User: A phenylalanine on a helix sits amid the site where this nanobody meets its target, a bacterial TfoX C-terminal domain-containing protein.

Target: MTELTSMTNIGAEMARKLRAVGIHSAEELMETGSKEAFFRLKTLYPQVCLVHLYTLEGAVQNVEFNSLSRDQKRDLRAFSDCLKGRTPPPPKAANPSENEDRL

Starting nanobody: QVQLVESGGGPVEAGGSLRLSCAASGRTSSIDLMAWFRQAPGKEREFLSVLSLSSGIPSIADSVKGRFTMSRDPAKITVYLQMNGLKPEDTAVYYCAAYRFSDGGSLYSPEGYKDWGQGTQVTVSS

Modelled complex:
Amino acid sequence: MTELTSMTNIGAEMARKLRAVGIHSAEELMETGSKEAFFRLKTLYPQVCLVHLYTLEGAVQNVEFNSLSRDQKRDLRAFSDCLKGRTPPPPKAANPSENEDRL
Amino acid sequence: QVQLVESGGGPVEAGGSLRLSCAASGRTSSIDLMAWFRQAPGKEREFLSVLSLSSGIPSIADSVKGRFTMSRDPAKITVYLQMNGLKPEDTAVYYCAAYRFSDGGSLYSPEGYKDWGQGTQVTVSS
């Protein structure tokens, strides 16, 4: 079992969150896929946003998340947009992308 | 094609409990999430909960959190909605729906779901 933090784009904070949702290794994240992982994370951590989905897909594909193709980003944005119907967490939502990008 | 069949509805007194079931059959291998909605008379369908079939993790709408819980039978494609502390305001037709990551759409809106059950009536008397 390979540690999550060995994956491209995955730091200690993201790894902690992934373990909290039942994903404990690089192999498990690759098997789970970015969309299911994002769903689990968003359920426990409502501040998780589109950049985190790009981060997860980049990890699965072993590329930096900013190197995902145009078609991949379009698909992931469509999936993240389908989750935007959730009410944001109440206290800290003034600048949500900055607080979640510390991976 | 996927068929969804809800059951377990009926009359119940205020403060009571019901457990709804939704069984999926047919080409179920593509279903990623299953959800519960309800529709009260004269209102639009309201999201209640969604659950990942692979992980069993649910997400519950704030309006019913603490009273409703969602679970699955891991041996088959069946999900449950446990409803406790029922109120007259919970009177509605309750619908089960299936969601596929590939189809897209909002999890919290009926437009995100392509497959629906026919619904089961829950009636809460005072």
């Amino acid at each position: 079992m390979t540690e999550l933090t060995s994956m491209t784009n995955i730091g200690a904070e993201m790894a902690r969150k992934l373990r909290a949702v039942g994903i404990h290794s690089a192999e498990e994240l690759m098997e789970t896929g970015s969309k299911e992982a994002f769903f689990r994370l968003k359920t426990l951590y409502p501040q998780v946003c589109l950049v985190h989905l790009y981060t997860l897909e980049g990890a699965v594909q072993n590329v930096e998340f900013n190197s995902l193709s145009r078609d991949q980003k379009r698909d992931l944005r469509a999936f993240s947009d389908c989750l935007k119907g959730r009410t944001p967490p109440p206290p800290k939502a003034a600048n949500p992308s900055e607080n979640e990008d510390r991976l | 094609q996927v068929q969804l069949v809800e059951s377990g509805g009926g009359p119940v007194e205020a403060g009571g409990s019901l457990r709804l079931s939704c069984a999926a059959s047919g080409r179920t291998s593509s279903i990623d999430l299953m959800a519960w909605f309800r529709q009260a008379p004269g209102k639009e369908r309201e999201f209640l909960s969604v659950l990942s079939l692979s992980s069993g993790i649910p997400s519950i709408a704030d309006s019913v959190k603490g009273r409703f819980t969602m679970s699955r039978d891991p041996a088959k494609i069946t999900v449950y909605l446990q409803m406790n502390g029922l109120k007259p305001e919970d009177t509605a037709v309750y619908y089960c729906a299936a969601y596929r990551f590939s189809d897209g759409g909002s999890l919290y809106s009926p437009e995100g779901y392509k497959d629906w059950g026919q619904g089961t009536q829950v009636t809460v008397s005072s």

How does the binder engage it?

Reply: That is target F39, which lies against binder L33, V50, S52 and L107. Nearby, binder serines S52, S54 and S55 hydrogen-bond to target E36. All structures and binding outcomes here are computed predictions, not laboratory measurements.

User: What does S54R+Y108L do, in the binder's CDR2 and CDR3 loops?

Reply: The pair is expected to enhance affinity and becomes the reference, the design that changes are made from and compared with. The pose shifts: binder R54 trades the bond to target E36 for contact with T32, despite the like charge of target R40 nearby. Binder L108 meets target C82, whereas tyrosine met G85. Neither change can take the credit alone.

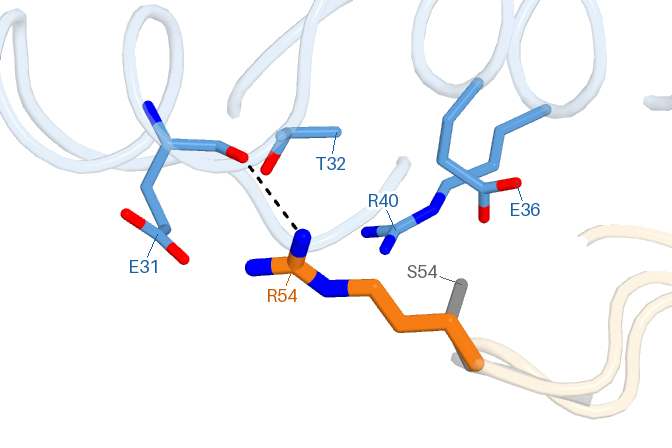
S54R near target E31, T32, E36 and R40, with the old side chain gray, the new one orange and target residues blue. In every panel, a dashed line is a polar contact in that particular model; the discussion ignores those that don't recur across predictions.

User: And F101L+L107F, both in CDR3?

Reply: This is expected to reduce affinity sharply. In the reference, binder F101 rests against target K35, E36 and F79, and binder L107 against target F79 and C82. The variant cannot be placed reliably, so this round does not show which change is responsible.

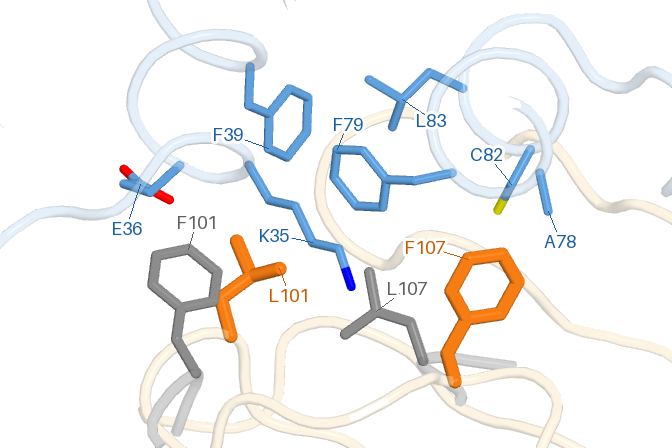
F101L+L107F beside target K35, E36, F39, F79 and C82.

User: What about V50D in CDR2 with a return to tyrosine in CDR3, V50D+L108Y?

Reply: A large reduction in affinity is expected, with no dependable pose. Binder V50 touches target F39, and burying a charge against that ring is plausibly costly. Replacing binder L108, beside target C82, may also contribute.

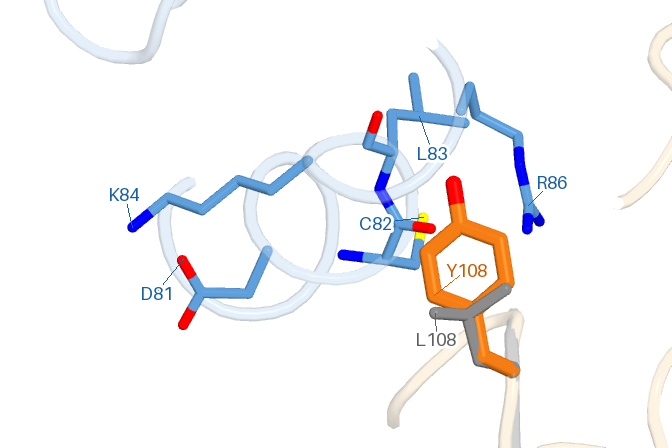
L108Y laid onto the earlier pose, near target D81, C82, L83 and R86.

User: How does L33S+S106N fare, in CDR1 and CDR3?

Reply: It is expected to reduce affinity greatly. Binder L33 only grazes target E36 and F79, as binder S106 does target A78 and C82. Such light contacts do not explain why the pose becomes uncertain.

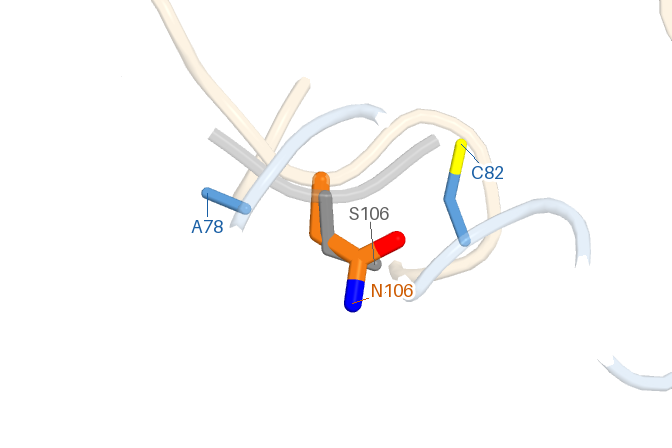
S106N laid onto the earlier pose, beside target A78 and C82.

User: What happens with S52A+S106P?

Reply: Expected affinity is reduced. Alanine lacks the hydroxyl that binder S52 offers target E36, and proline restricts the CDR3 backbone. Either might explain the different pose, in which binder A52 has left target F39 and merely brushes C82.

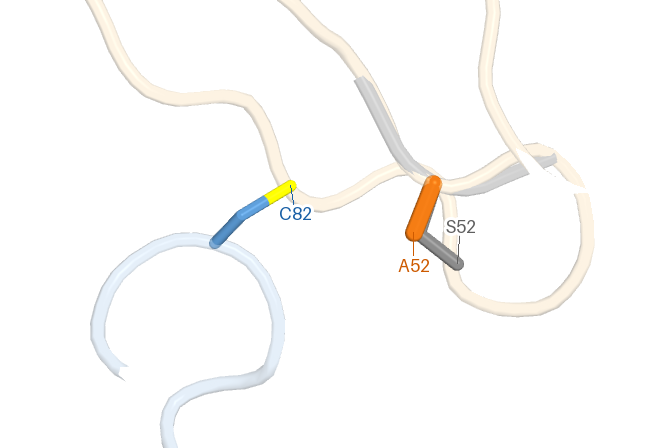
S52A near target C82, with the old binder laid onto the new pose.

User: And aromatics in CDR2 and CDR3, I57Y+L108W?

Reply: They are expected to reduce affinity. Binder Y57 keeps target R40 and T43 but exchanges F39 for V21. Binder W108 spreads across target D81 to K84, while binder Y99 and L107 lose target F79. The added bulk may displace more useful packing.

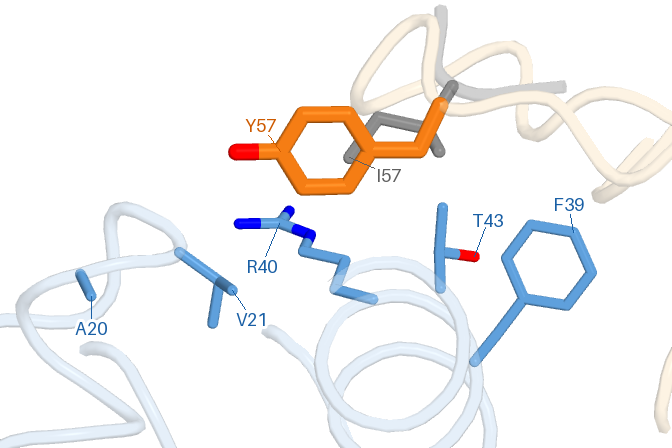
I57Y among target V21, F39, R40 and T43.

User: What does L107F do alone?

Reply: It is expected to enhance affinity greatly, and this becomes the reference. Binder F107 keeps leucine's contacts with target F79 and C82 and adds F39 and L83, so the larger ring probably fills this hydrophobic patch better. That points to F101L as the harmful change in the earlier pair.

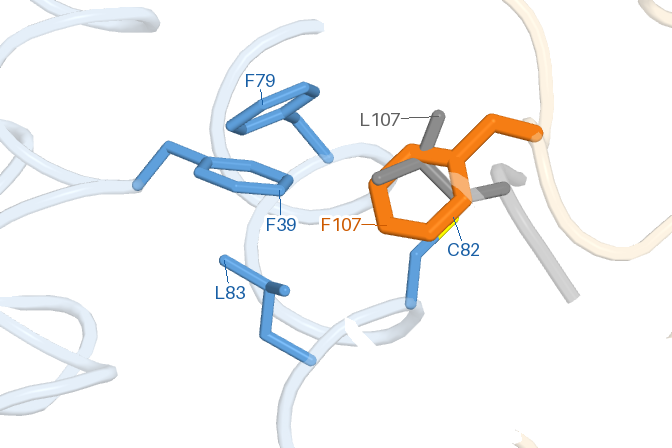
L107F against target F39, F79, C82 and L83.

User: How about S59Q+Y99V, in CDR2 and CDR3?

Reply: Expected affinity falls steeply, and no reliable pose emerges. In the reference, binder S59 hydrogen-bonds to target R86, while binder Y99 skims target F79. Disturbing that bond may matter, but this round cannot separate the changes.

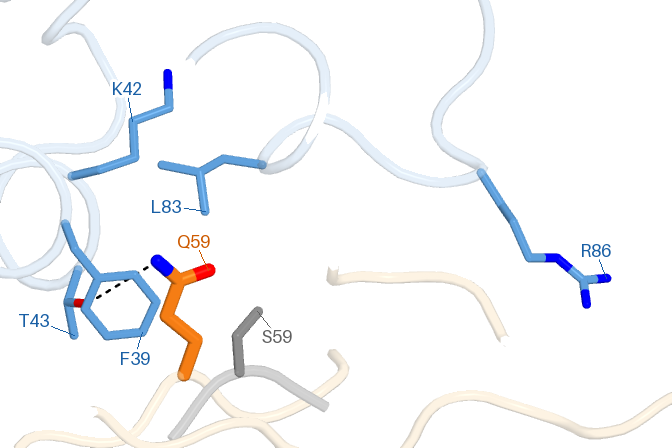
S59Q near target F39, K42, T43, L83 and R86.

User: And S59T by itself?

Reply: This is expected to reduce affinity severely, again leaving the pose unresolved. Threonine retains a hydroxyl that could reach target R86, so its extra methyl may be what fits poorly.

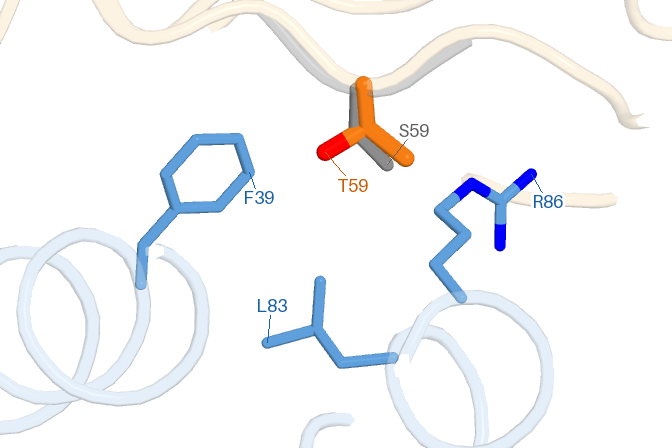
S59T laid onto the earlier pose, near target F39, L83 and R86.

User: What comes of S55R in CDR2?

Reply: Much lower affinity is expected. Binder S55 bonds to target E36 and lies against R40, whereas the arginine meets target F39 and L83 in a different pose. A long, positive side chain probably sits badly beside target R40.

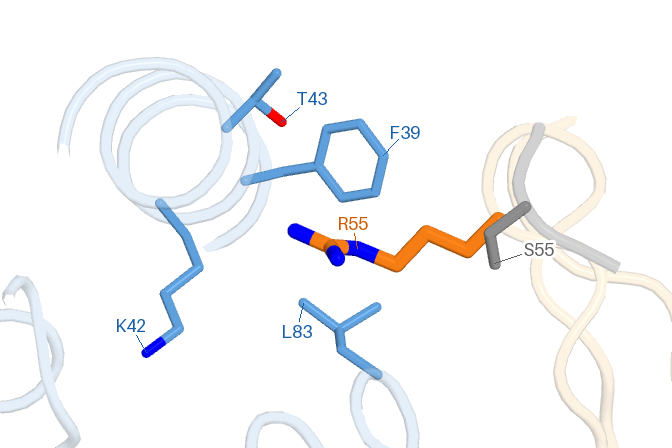
S55R near target F39, K42, T43 and L83, with the old binder laid onto the new pose.

User: And lysines in that loop, R54K+S55K?

Reply: The pair is expected to reduce affinity markedly. Binder R54's bond to the backbone of target E31 disappears, as does binder S55's to target E36. The binder docks differently, with both lysines against target F39, again suggesting that position 55 suits a small polar residue.

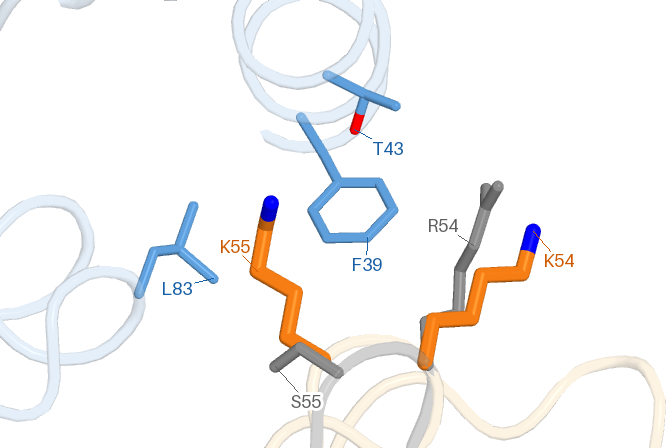
R54K+S55K near target F39, T43 and L83, with the old binder laid onto the new pose.

User: What does I57V do?

Reply: A large drop in affinity is expected. Binder I57 spans target F39, R40 and T43, while valine, in a shifted pose, only brushes target C82, K84 and G85. Isoleucine's extra carbon seems to help seat CDR2 on the helix.

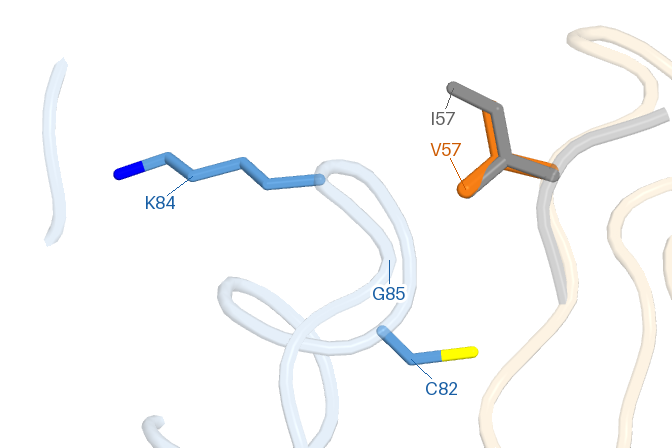
I57V near target C82, K84 and G85, with the old binder laid onto the new pose.

User: How does L33I+S59Q compare?

Reply: It is expected to reduce affinity. Binder I33 still touches target F39, but binder Q59 gives up serine's bond to target R86 and leans on F39 too. A new salt bridge from binder R54 to target E31 apparently does not compensate.

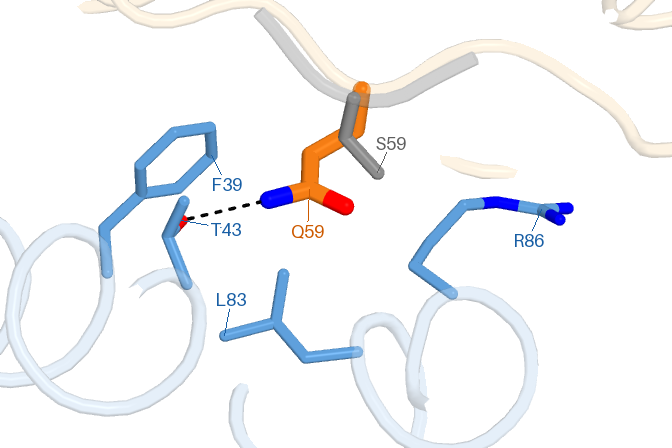
S59Q beside target F39, T43, L83 and R86.

User: What about R54S+S106N?

Reply: Together they are expected to enhance affinity, giving a new reference. Binder S54 regains its bond to target E36 and removes a positive charge near R40. Binder N106 settles against target C82, which serine hardly reached, though binder F107 loses target F39. Either change, or both, could supply the gain.

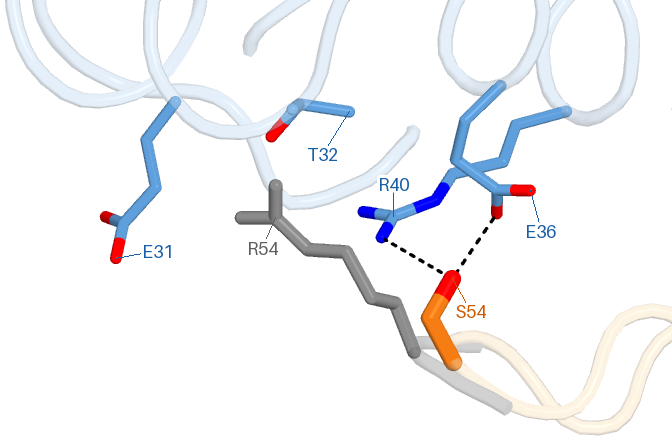
R54S near target E31, T32, E36 and R40.

User: And L33P in CDR1?

Reply: Proline is expected to reduce affinity drastically, with no trustworthy pose. Binder L33 lies against target F39, and proline may both remove that packing and distort the backbone.

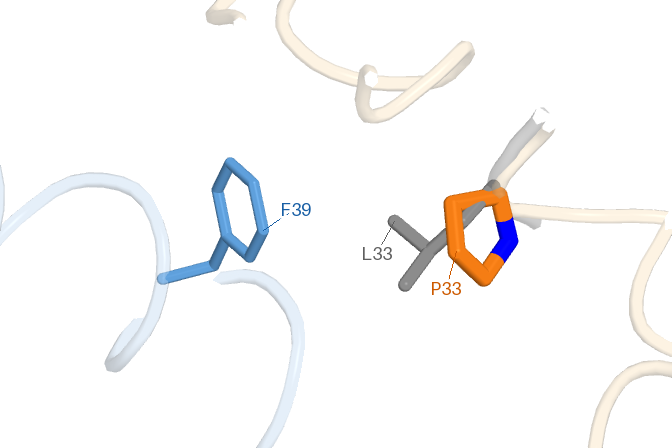
L33P laid onto the earlier pose, beside target F39.

User: What does F107L do in this setting?

Reply: The reversal is expected to reduce affinity substantially. Where binder F107 covers target F79, C82 and L83, leucine holds only C82, and binder L33 loses target F39. This supports the idea that the patch suits the larger ring.

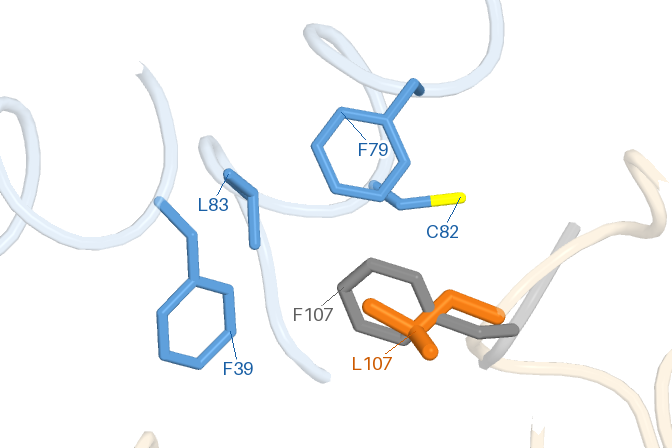
F107L beside target F39, F79, C82 and L83.

User: Which design is best overall?

Reply: The reference reached with R54S+S106N, whose modelled interface is confident and whose affinity is expected to be greatly enhanced over the start. It carries S106N+L107F+Y108L, with position 54 back to serine.

Final nanobody: QVQLVESGGGPVEAGGSLRLSCAASGRTSSIDLMAWFRQAPGKEREFLSVLSLSSGIPSIADSVKGRFTMSRDPAKITVYLQMNGLKPEDTAVYYCAAYRFSDGGNFLSPEGYKDWGQGTQVTVSS

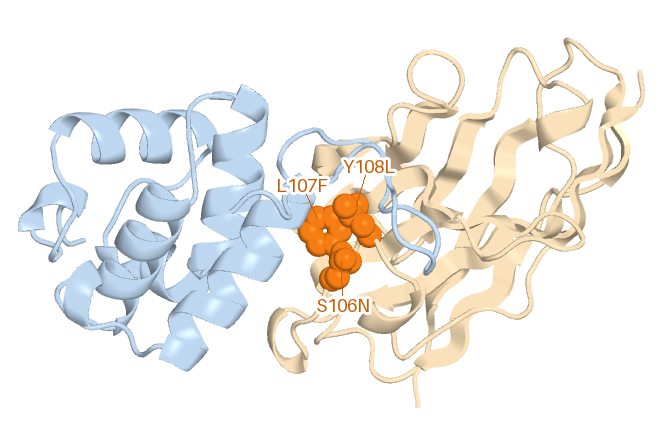
The final complex, with the target pale blue, the binder pale orange and side chains that differ from the start as orange spheres.

User: So what does this target want from a binder?

Reply: The predictions favor hydrophobic cover for target F39, F79, C82 and L83, alongside small hydrogen-bond donors for target E36. Binder F107 has the clearest support, since it is changed alone in both directions. Binder F101 appears to need its ring too, while N106 and L108, both against target C82, are supported only as parts of pairs.

Around target F39, the favored binder side chains are aliphatic: L33, V50 and especially I57. Serine suits binder positions 52, 54 and 55, facing target E36, and position 59, near target R86, although 54 also tolerates arginine.

The predictions argue against shrinking binder I57 or F107, placing a long positive residue at 55, enlarging S59 or putting proline at 33. Less directly, they also disfavor a charge at 50 and bulky aromatics at 57 and 108.